Substitutions in a nanobody against a Pseudomonas gingeri DUF4279 protein

Target, a DUF4279 domain-containing protein (possibly one domain of it): MNSYTFSVSLRFSGPDFDPRTVADYLELEPKWVHEKGLPRVSPSGKILGGTYEESYCSFPLCKKRDGNLYEFLLTELNKIKHHSEKIIKHTSLGNSVEFFIGWYGSGNIGETFKSDLMSRLGELNIDLSLDIYQI

Starting nanobody: EVQLVESGGGLVQPGGSLRLSCTTSTSNIRFSKMGWYRQAPGKQRELVASINKRGRTYYADSMKGRFTISRDNARNTVFLEMNNLTTEDTAVYYCNAKRFGDGDDSVEYWGQGTQVTVSS

This is the structural model for those sequences.
């Protein structure tokens, strides 16, 4: 069985939330922040024209980590479970939340995402988003 | 290199309709958001519509109700259906695609543009 590595970030997006409020209650430093209605700027500060049509923030959780992706996700979900009411409120307002996963490997790779993880993700309206890279 | 190619522009009478398409040079990149911008002579480029990977759409206020954006994720293609066109819709229309990748590698791609002319 071939090994794999993975990167995971927790991402919030949508038309009706304040990224700073999310960063504050998670007590995490976001990598990217876009605020709806503010001018679009590059990471270097260059004005890109127009305004953001929705808010966005991304919190990196790991980068190219070895190990079991299912176990990692369950652990990270447990760390945020006491914020469940805020996460559910976020999605009830028409916003989205996801674990964004960069999954790196070659040949025949896979993982079983057991039903306990899937059930808890569904209860919190947290999506899994997988970008799979053949290396 | 990723390339975006617009098609479906042209000359149309007021009240008419057009359907723009934007194809990508690859199906191997999953874009976080695709959209359409336009630029009339002497004006700044403005957002017309966008659609994210979950299918959520956004429209500039002046296009709401007349224009419909859609995407085909399997082919990395985005469409703009434009109805009830007026001369104020005359512009070059540009396809845009954004990828929010792993880490710091966010990338934004633009097409060359397709001319839409609404002639009274």

The site consists of target strands and adjoining loops. The binder's CDR2 faces acidic target residues, including Glu53, Glu98 and Asp127, while CDR3 meets the target's Arg11, Arg40 and several aromatic rings. Numbering is sequential along each chain, without an antibody scheme. All structures and outcomes here are predictions, and no binding has been measured. Each step alters the baseline, the best design so far.

Step 1. D102I, in CDR3, is predicted to bind worse. The binder's Asp102 hydrogen-bonds to target Ser7 and Tyr104, whereas isoleucine only grazes Tyr104 and Tyr133. Losing the polar group probably costs more than this weak hydrophobic contact returns.

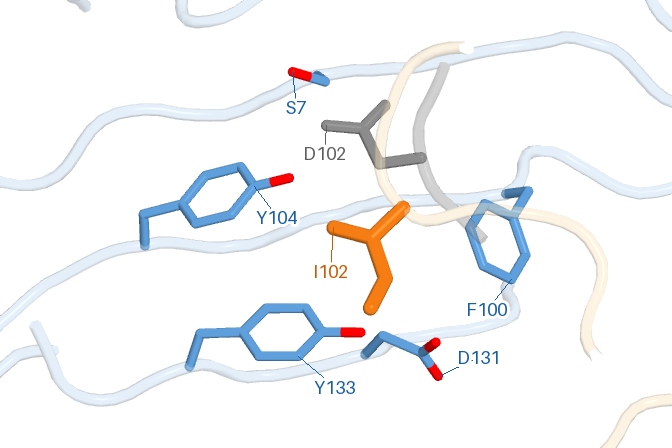
D102I beside target Ser7, Tyr104 and Tyr133, with the old side chain gray, the new one orange and target residues blue. Only one of the repeated predictions is pictured each time, with dashes for its possible hydrogen bonds; the text follows the consensus of the predictions, so the two can differ.

Step 2. K33T+F100R+E108D is predicted to bind better and becomes the baseline. In CDR1, Thr33 gives up lysine's salt bridges to target Glu53 and Glu54. In CDR3, Arg100 keeps phenylalanine's packing on target Tyr56 but loses contact with His34 and Arg11, while Asp108 preserves the salt bridge to target Arg40. Binder Asn52 gains a hydrogen bond to target Glu54. No single substitution can be credited.

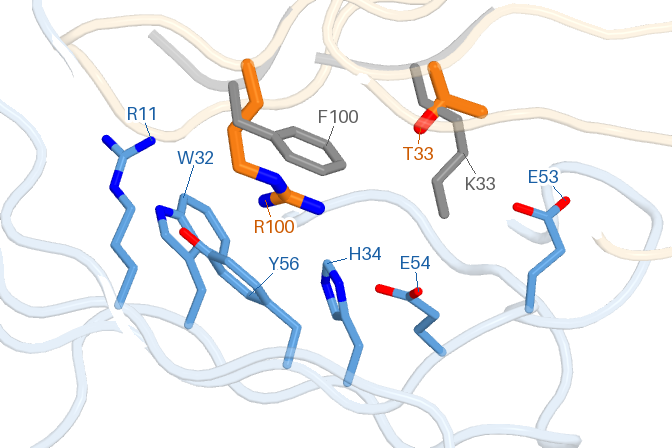
F100R and K33T with target His34, Glu53, Glu54 and Tyr56.

Step 3. With Y58M, in CDR2, predicted binding is worse. The binder's Tyr58 packs on target Glu53 and Glu54 and hydrogen-bonds to Glu54. Methionine, lacking a hydroxyl, keeps only the Glu53 packing, and binder Asn52 also loses its bond to Glu54.

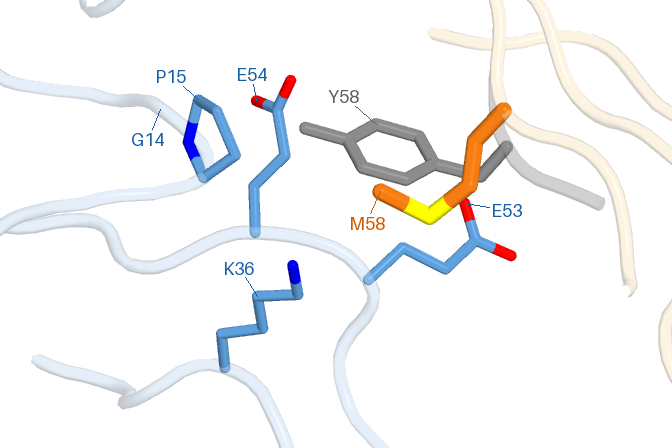
Y58M beside target Glu53 and Glu54.

Step 4. Y58N is also predicted to bind worse. Asparagine is polar but short, hardly reaching target Glu53 and losing Glu54. In this baseline, tyrosine's reach appears useful.

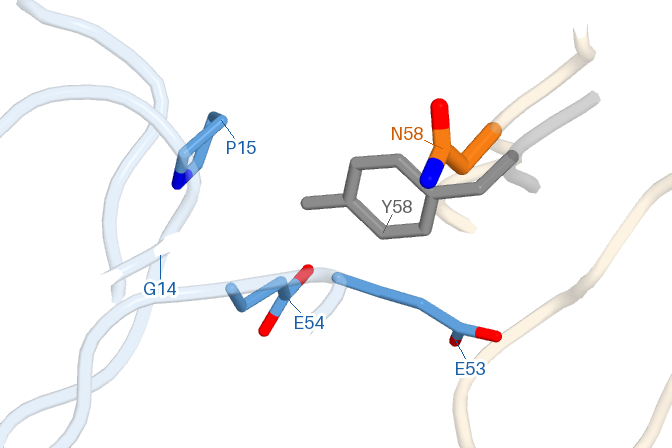
Y58N with target Pro15, Glu53 and Glu54.

Step 5. The model predicts worse binding for Y58N+G101D+G103D. Asn58 again gives up tyrosine's contacts. The new CDR3 aspartates keep the glycines' backbone hydrogen bonds to target Arg11 and Lys31, and Asp103 adds a salt bridge to target Lys63. However, binder Arg99 loses its bridge to target Asp131. The aspartates' effects cannot be separated from that of Y58N.

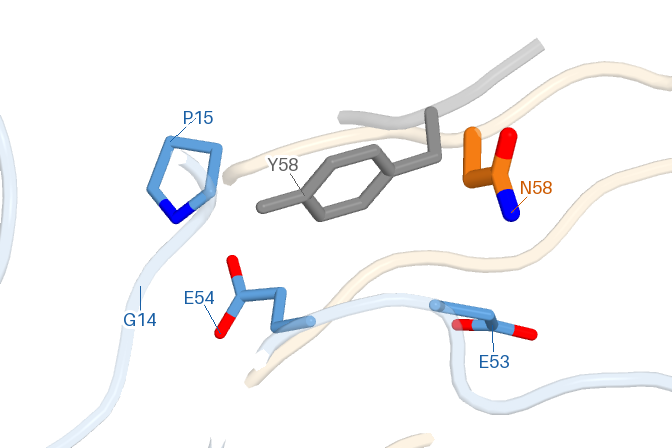
Y58N near target Glu53 and Glu54.

Step 6. D102G+D105V+D108Q, all in CDR3, is predicted to bind worse. Gly102 loses the hydrogen bonds and packing with target Tyr104 and Tyr133. Val105 packs on target Pro43 instead of Trp32, and neutral Gln108 cannot form the salt bridge to target Arg40. Binder Arg30 loses contacts too, so the cause may be shared.

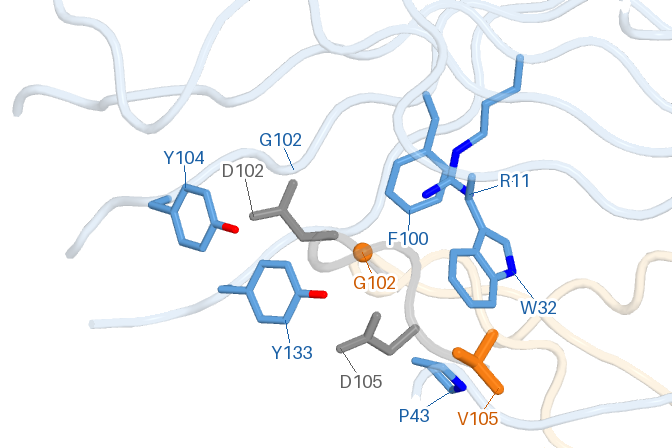
D102G and D105V with target Trp32, Pro43, Tyr104 and Tyr133.

Step 7. D102T is predicted to bind about as well as the baseline, which keeps aspartate. Threonine retains the hydrogen bond to target Tyr104 and packs on target Phe100 and Tyr133. Set beside isoleucine and glycine, it suggests that hydrogen bonding matters more here than charge.

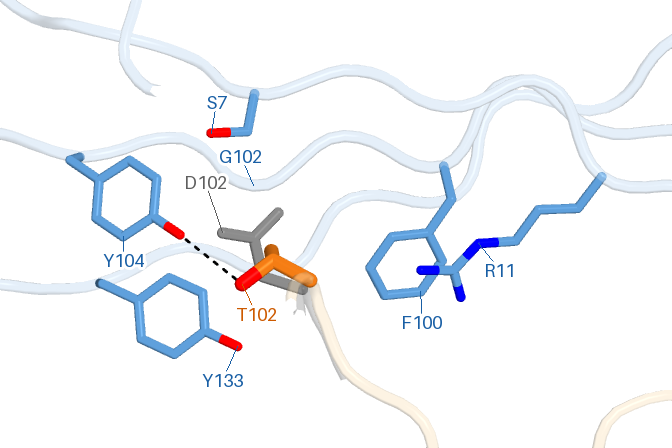
D102T among target Phe100, Tyr104 and Tyr133.

Step 8. G103D alone is predicted to bind better and is carried forward. Like glycine, aspartate contacts target Lys31 through its backbone, but binder Asp105 now forms a salt bridge to that lysine. The benefit may be indirect, with a less flexible loop positioning its neighbors. This substitution is therefore unlikely to explain step 5 by itself.

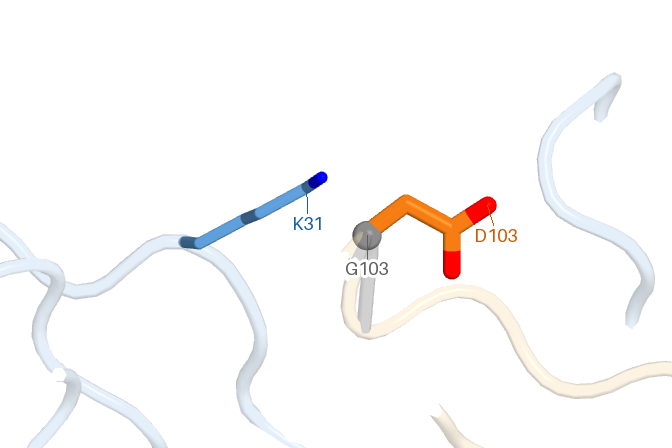
G103D beside target Lys31.

Step 9. Restoring glutamate with D108E makes predicted binding worse. Both acids pair with target Arg40, but binder Asp102 loses its contacts with target Tyr133, and binder Asp105 its bridge to target Lys31. The extra methylene may shift the loop.

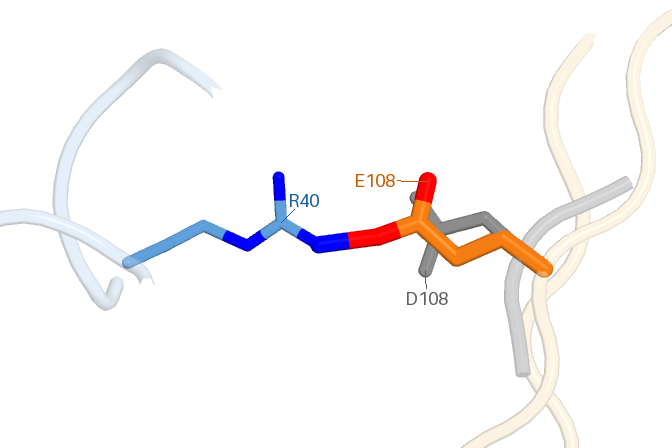
D108E facing target Arg40.

Step 10. R100Y is predicted to bind worse. Arginine's packing on target Tyr56 gives way to packing on His34 and a backbone hydrogen bond to Arg11. Binder Ser50 and Asp102 lose hydrogen bonds elsewhere, suggesting that the ring fits at its neighbors' expense.

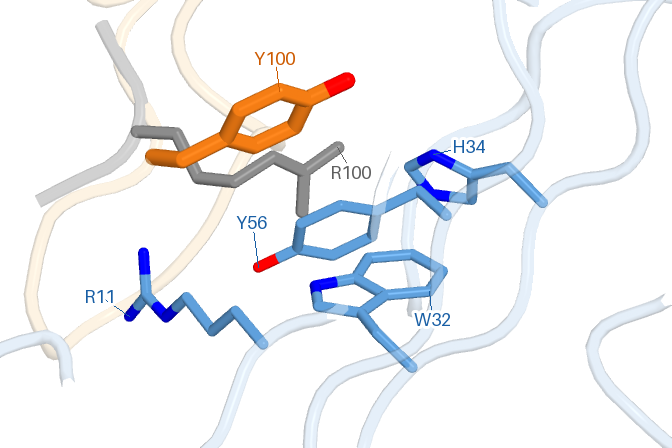
R100Y with target Arg11, His34 and Tyr56.

Step 11. For Y58N+R99K+R100V, the prediction is worse binding. Asn58 sheds tyrosine's contacts as before. Lys99 keeps the salt bridge to target Asp131 but lacks arginine's hydrogen bond to Tyr133, and the short Val100 only brushes target Tyr56. Any of these losses could contribute.

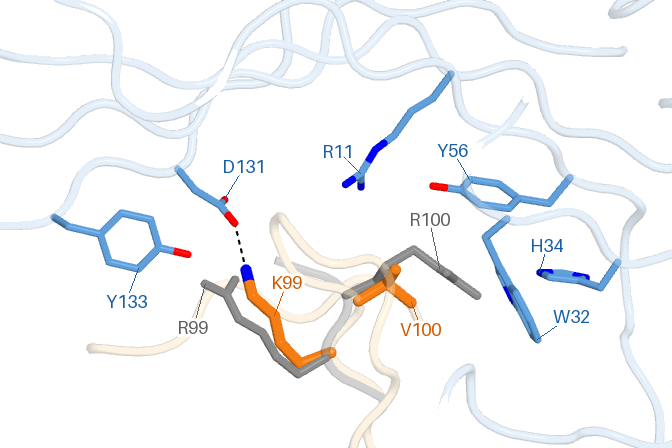
R100V and R99K with target Tyr56, Asp131 and Tyr133.

Step 12. K98T, in CDR3, leaves predicted binding about the same and is not adopted. Threonine removes a positive charge near target Arg40, which should ease repulsion. Binder Ser50 and Asp102 each lose a hydrogen bond, however, perhaps canceling any gain.

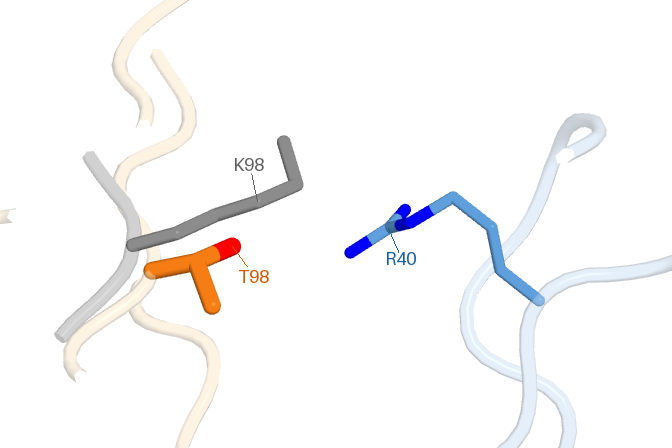
K98T near target Arg40.

Step 13. D108W is predicted to bind far worse. Tryptophan trades the salt bridge with target Arg40 for packing on Leu48, and binder Asp105 loses its bridge to target Lys31. Together with the glutamate result, this suggests that both charge and small size matter at binder position 108.

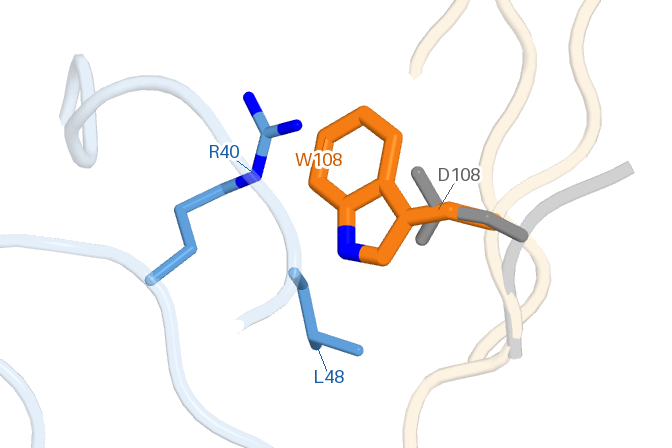
D108W with target Arg40 and Leu48.

Step 14. R54W, in CDR2, is predicted to bind better and becomes the baseline. Arginine packs on target Ser96 and forms salt bridges to Glu98 and Asp127. Tryptophan packs on both Ser96 and Glu98 and hydrogen-bonds to Asp127. Its broad ring, which still offers an NH donor, seems to suit these strands. Binder Arg56 gains a hydrogen bond to target Ser96, although binder Arg30 loses its bridge to target Asp131.

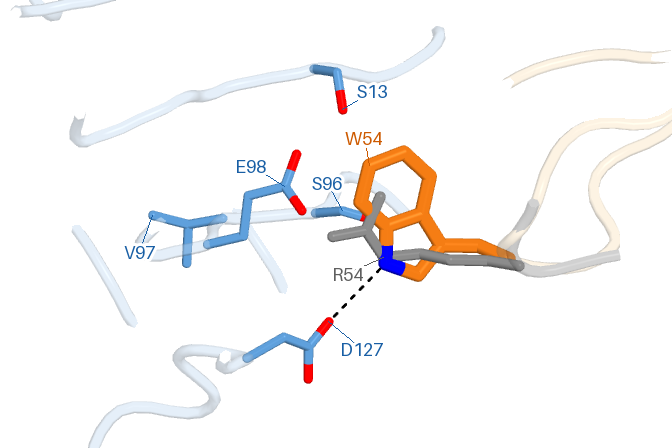
R54W against target Ser96, Glu98 and Asp127.

Step 15. On this baseline, Y58N is predicted to bind about the same, and tyrosine stays. The local losses match step 4, but binder Asp102 and Asp105 gain contacts with target Ser7 and Lys31, respectively. These may compensate, so tyrosine's value seems to depend on the surrounding design.

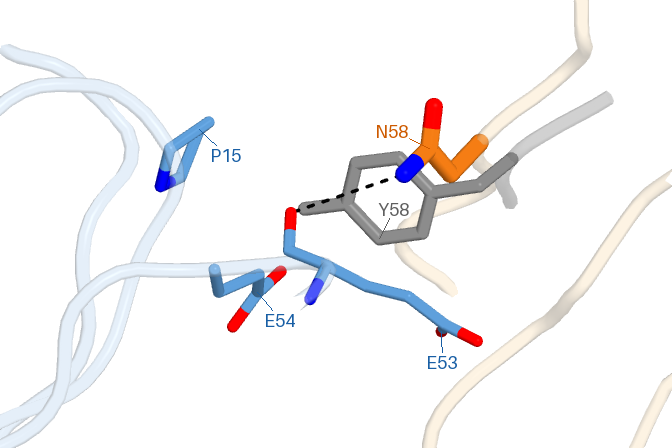
Y58N alongside target Pro15, Glu53 and Glu54.

Step 16. R99Y brings no clear change in predicted binding and is not kept. Tyrosine replaces arginine's salt bridge to target Asp131 with a hydrogen bond and packing, and still hydrogen-bonds to target Tyr133. Reaching both partners may matter more than carrying a charge.

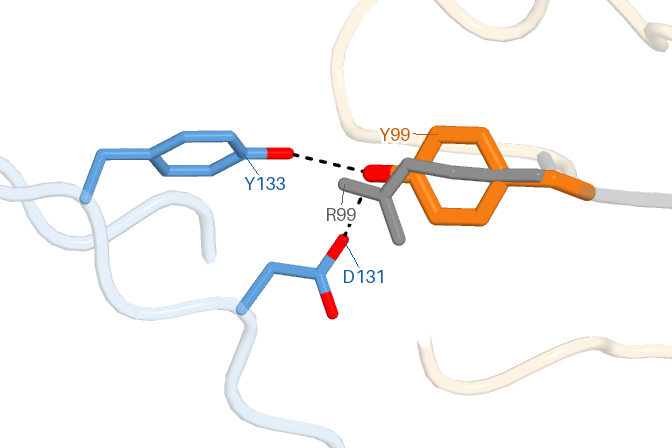
R99Y with target Asp131 and Tyr133.

The best design is the one from step 14, carrying K33T+R54W+F100R+G103D+E108D. It is predicted to bind far better than the start, and its interface is modelled with confidence.

Final nanobody: EVQLVESGGGLVQPGGSLRLSCTTSTSNIRFSTMGWYRQAPGKQRELVASINKWGRTYYADSMKGRFTISRDNARNTVFLEMNNLTTEDTAVYYCNAKRRGDDDDSVDYWGQGTQVTVSS

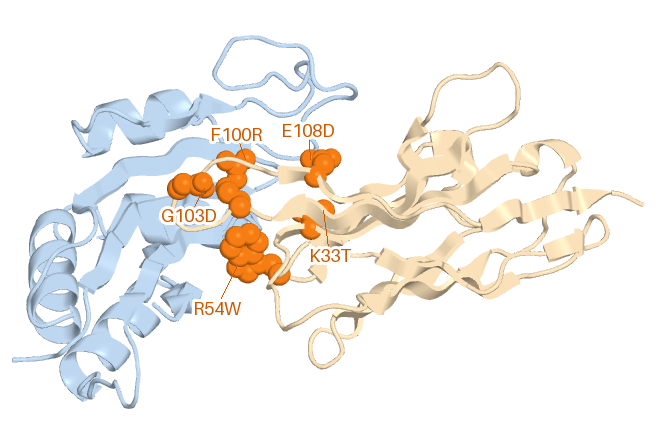
The final complex, with the target pale blue, the binder pale orange and side chains that differ from the start as orange spheres.

Against this target, the predictions favor a CDR2 that combines packing with hydrogen-bond donors. Binder Trp54 covers target Ser96 and Glu98, and binder Lys53 pairs with Glu98. Binder Ser50, Asn52, Arg56 and Tyr58 engage the target's Glu53 and Glu54, although Tyr58 is replaceable by asparagine in the final design.

In CDR3, they favor a long donor at position 99 for target Asp131 and Tyr133, arginine at 100 against target Tyr56, and a small hydrogen-bonding residue at 102 for target Tyr104. Aspartate is preferred at 103, beside target Lys31, and at 108, opposite target Arg40. Binder Asp104, never varied, pairs with target Arg11. The predictions argue against isoleucine at 102, tyrosine at 100 and a longer side chain at 108, above all a bulky, uncharged one.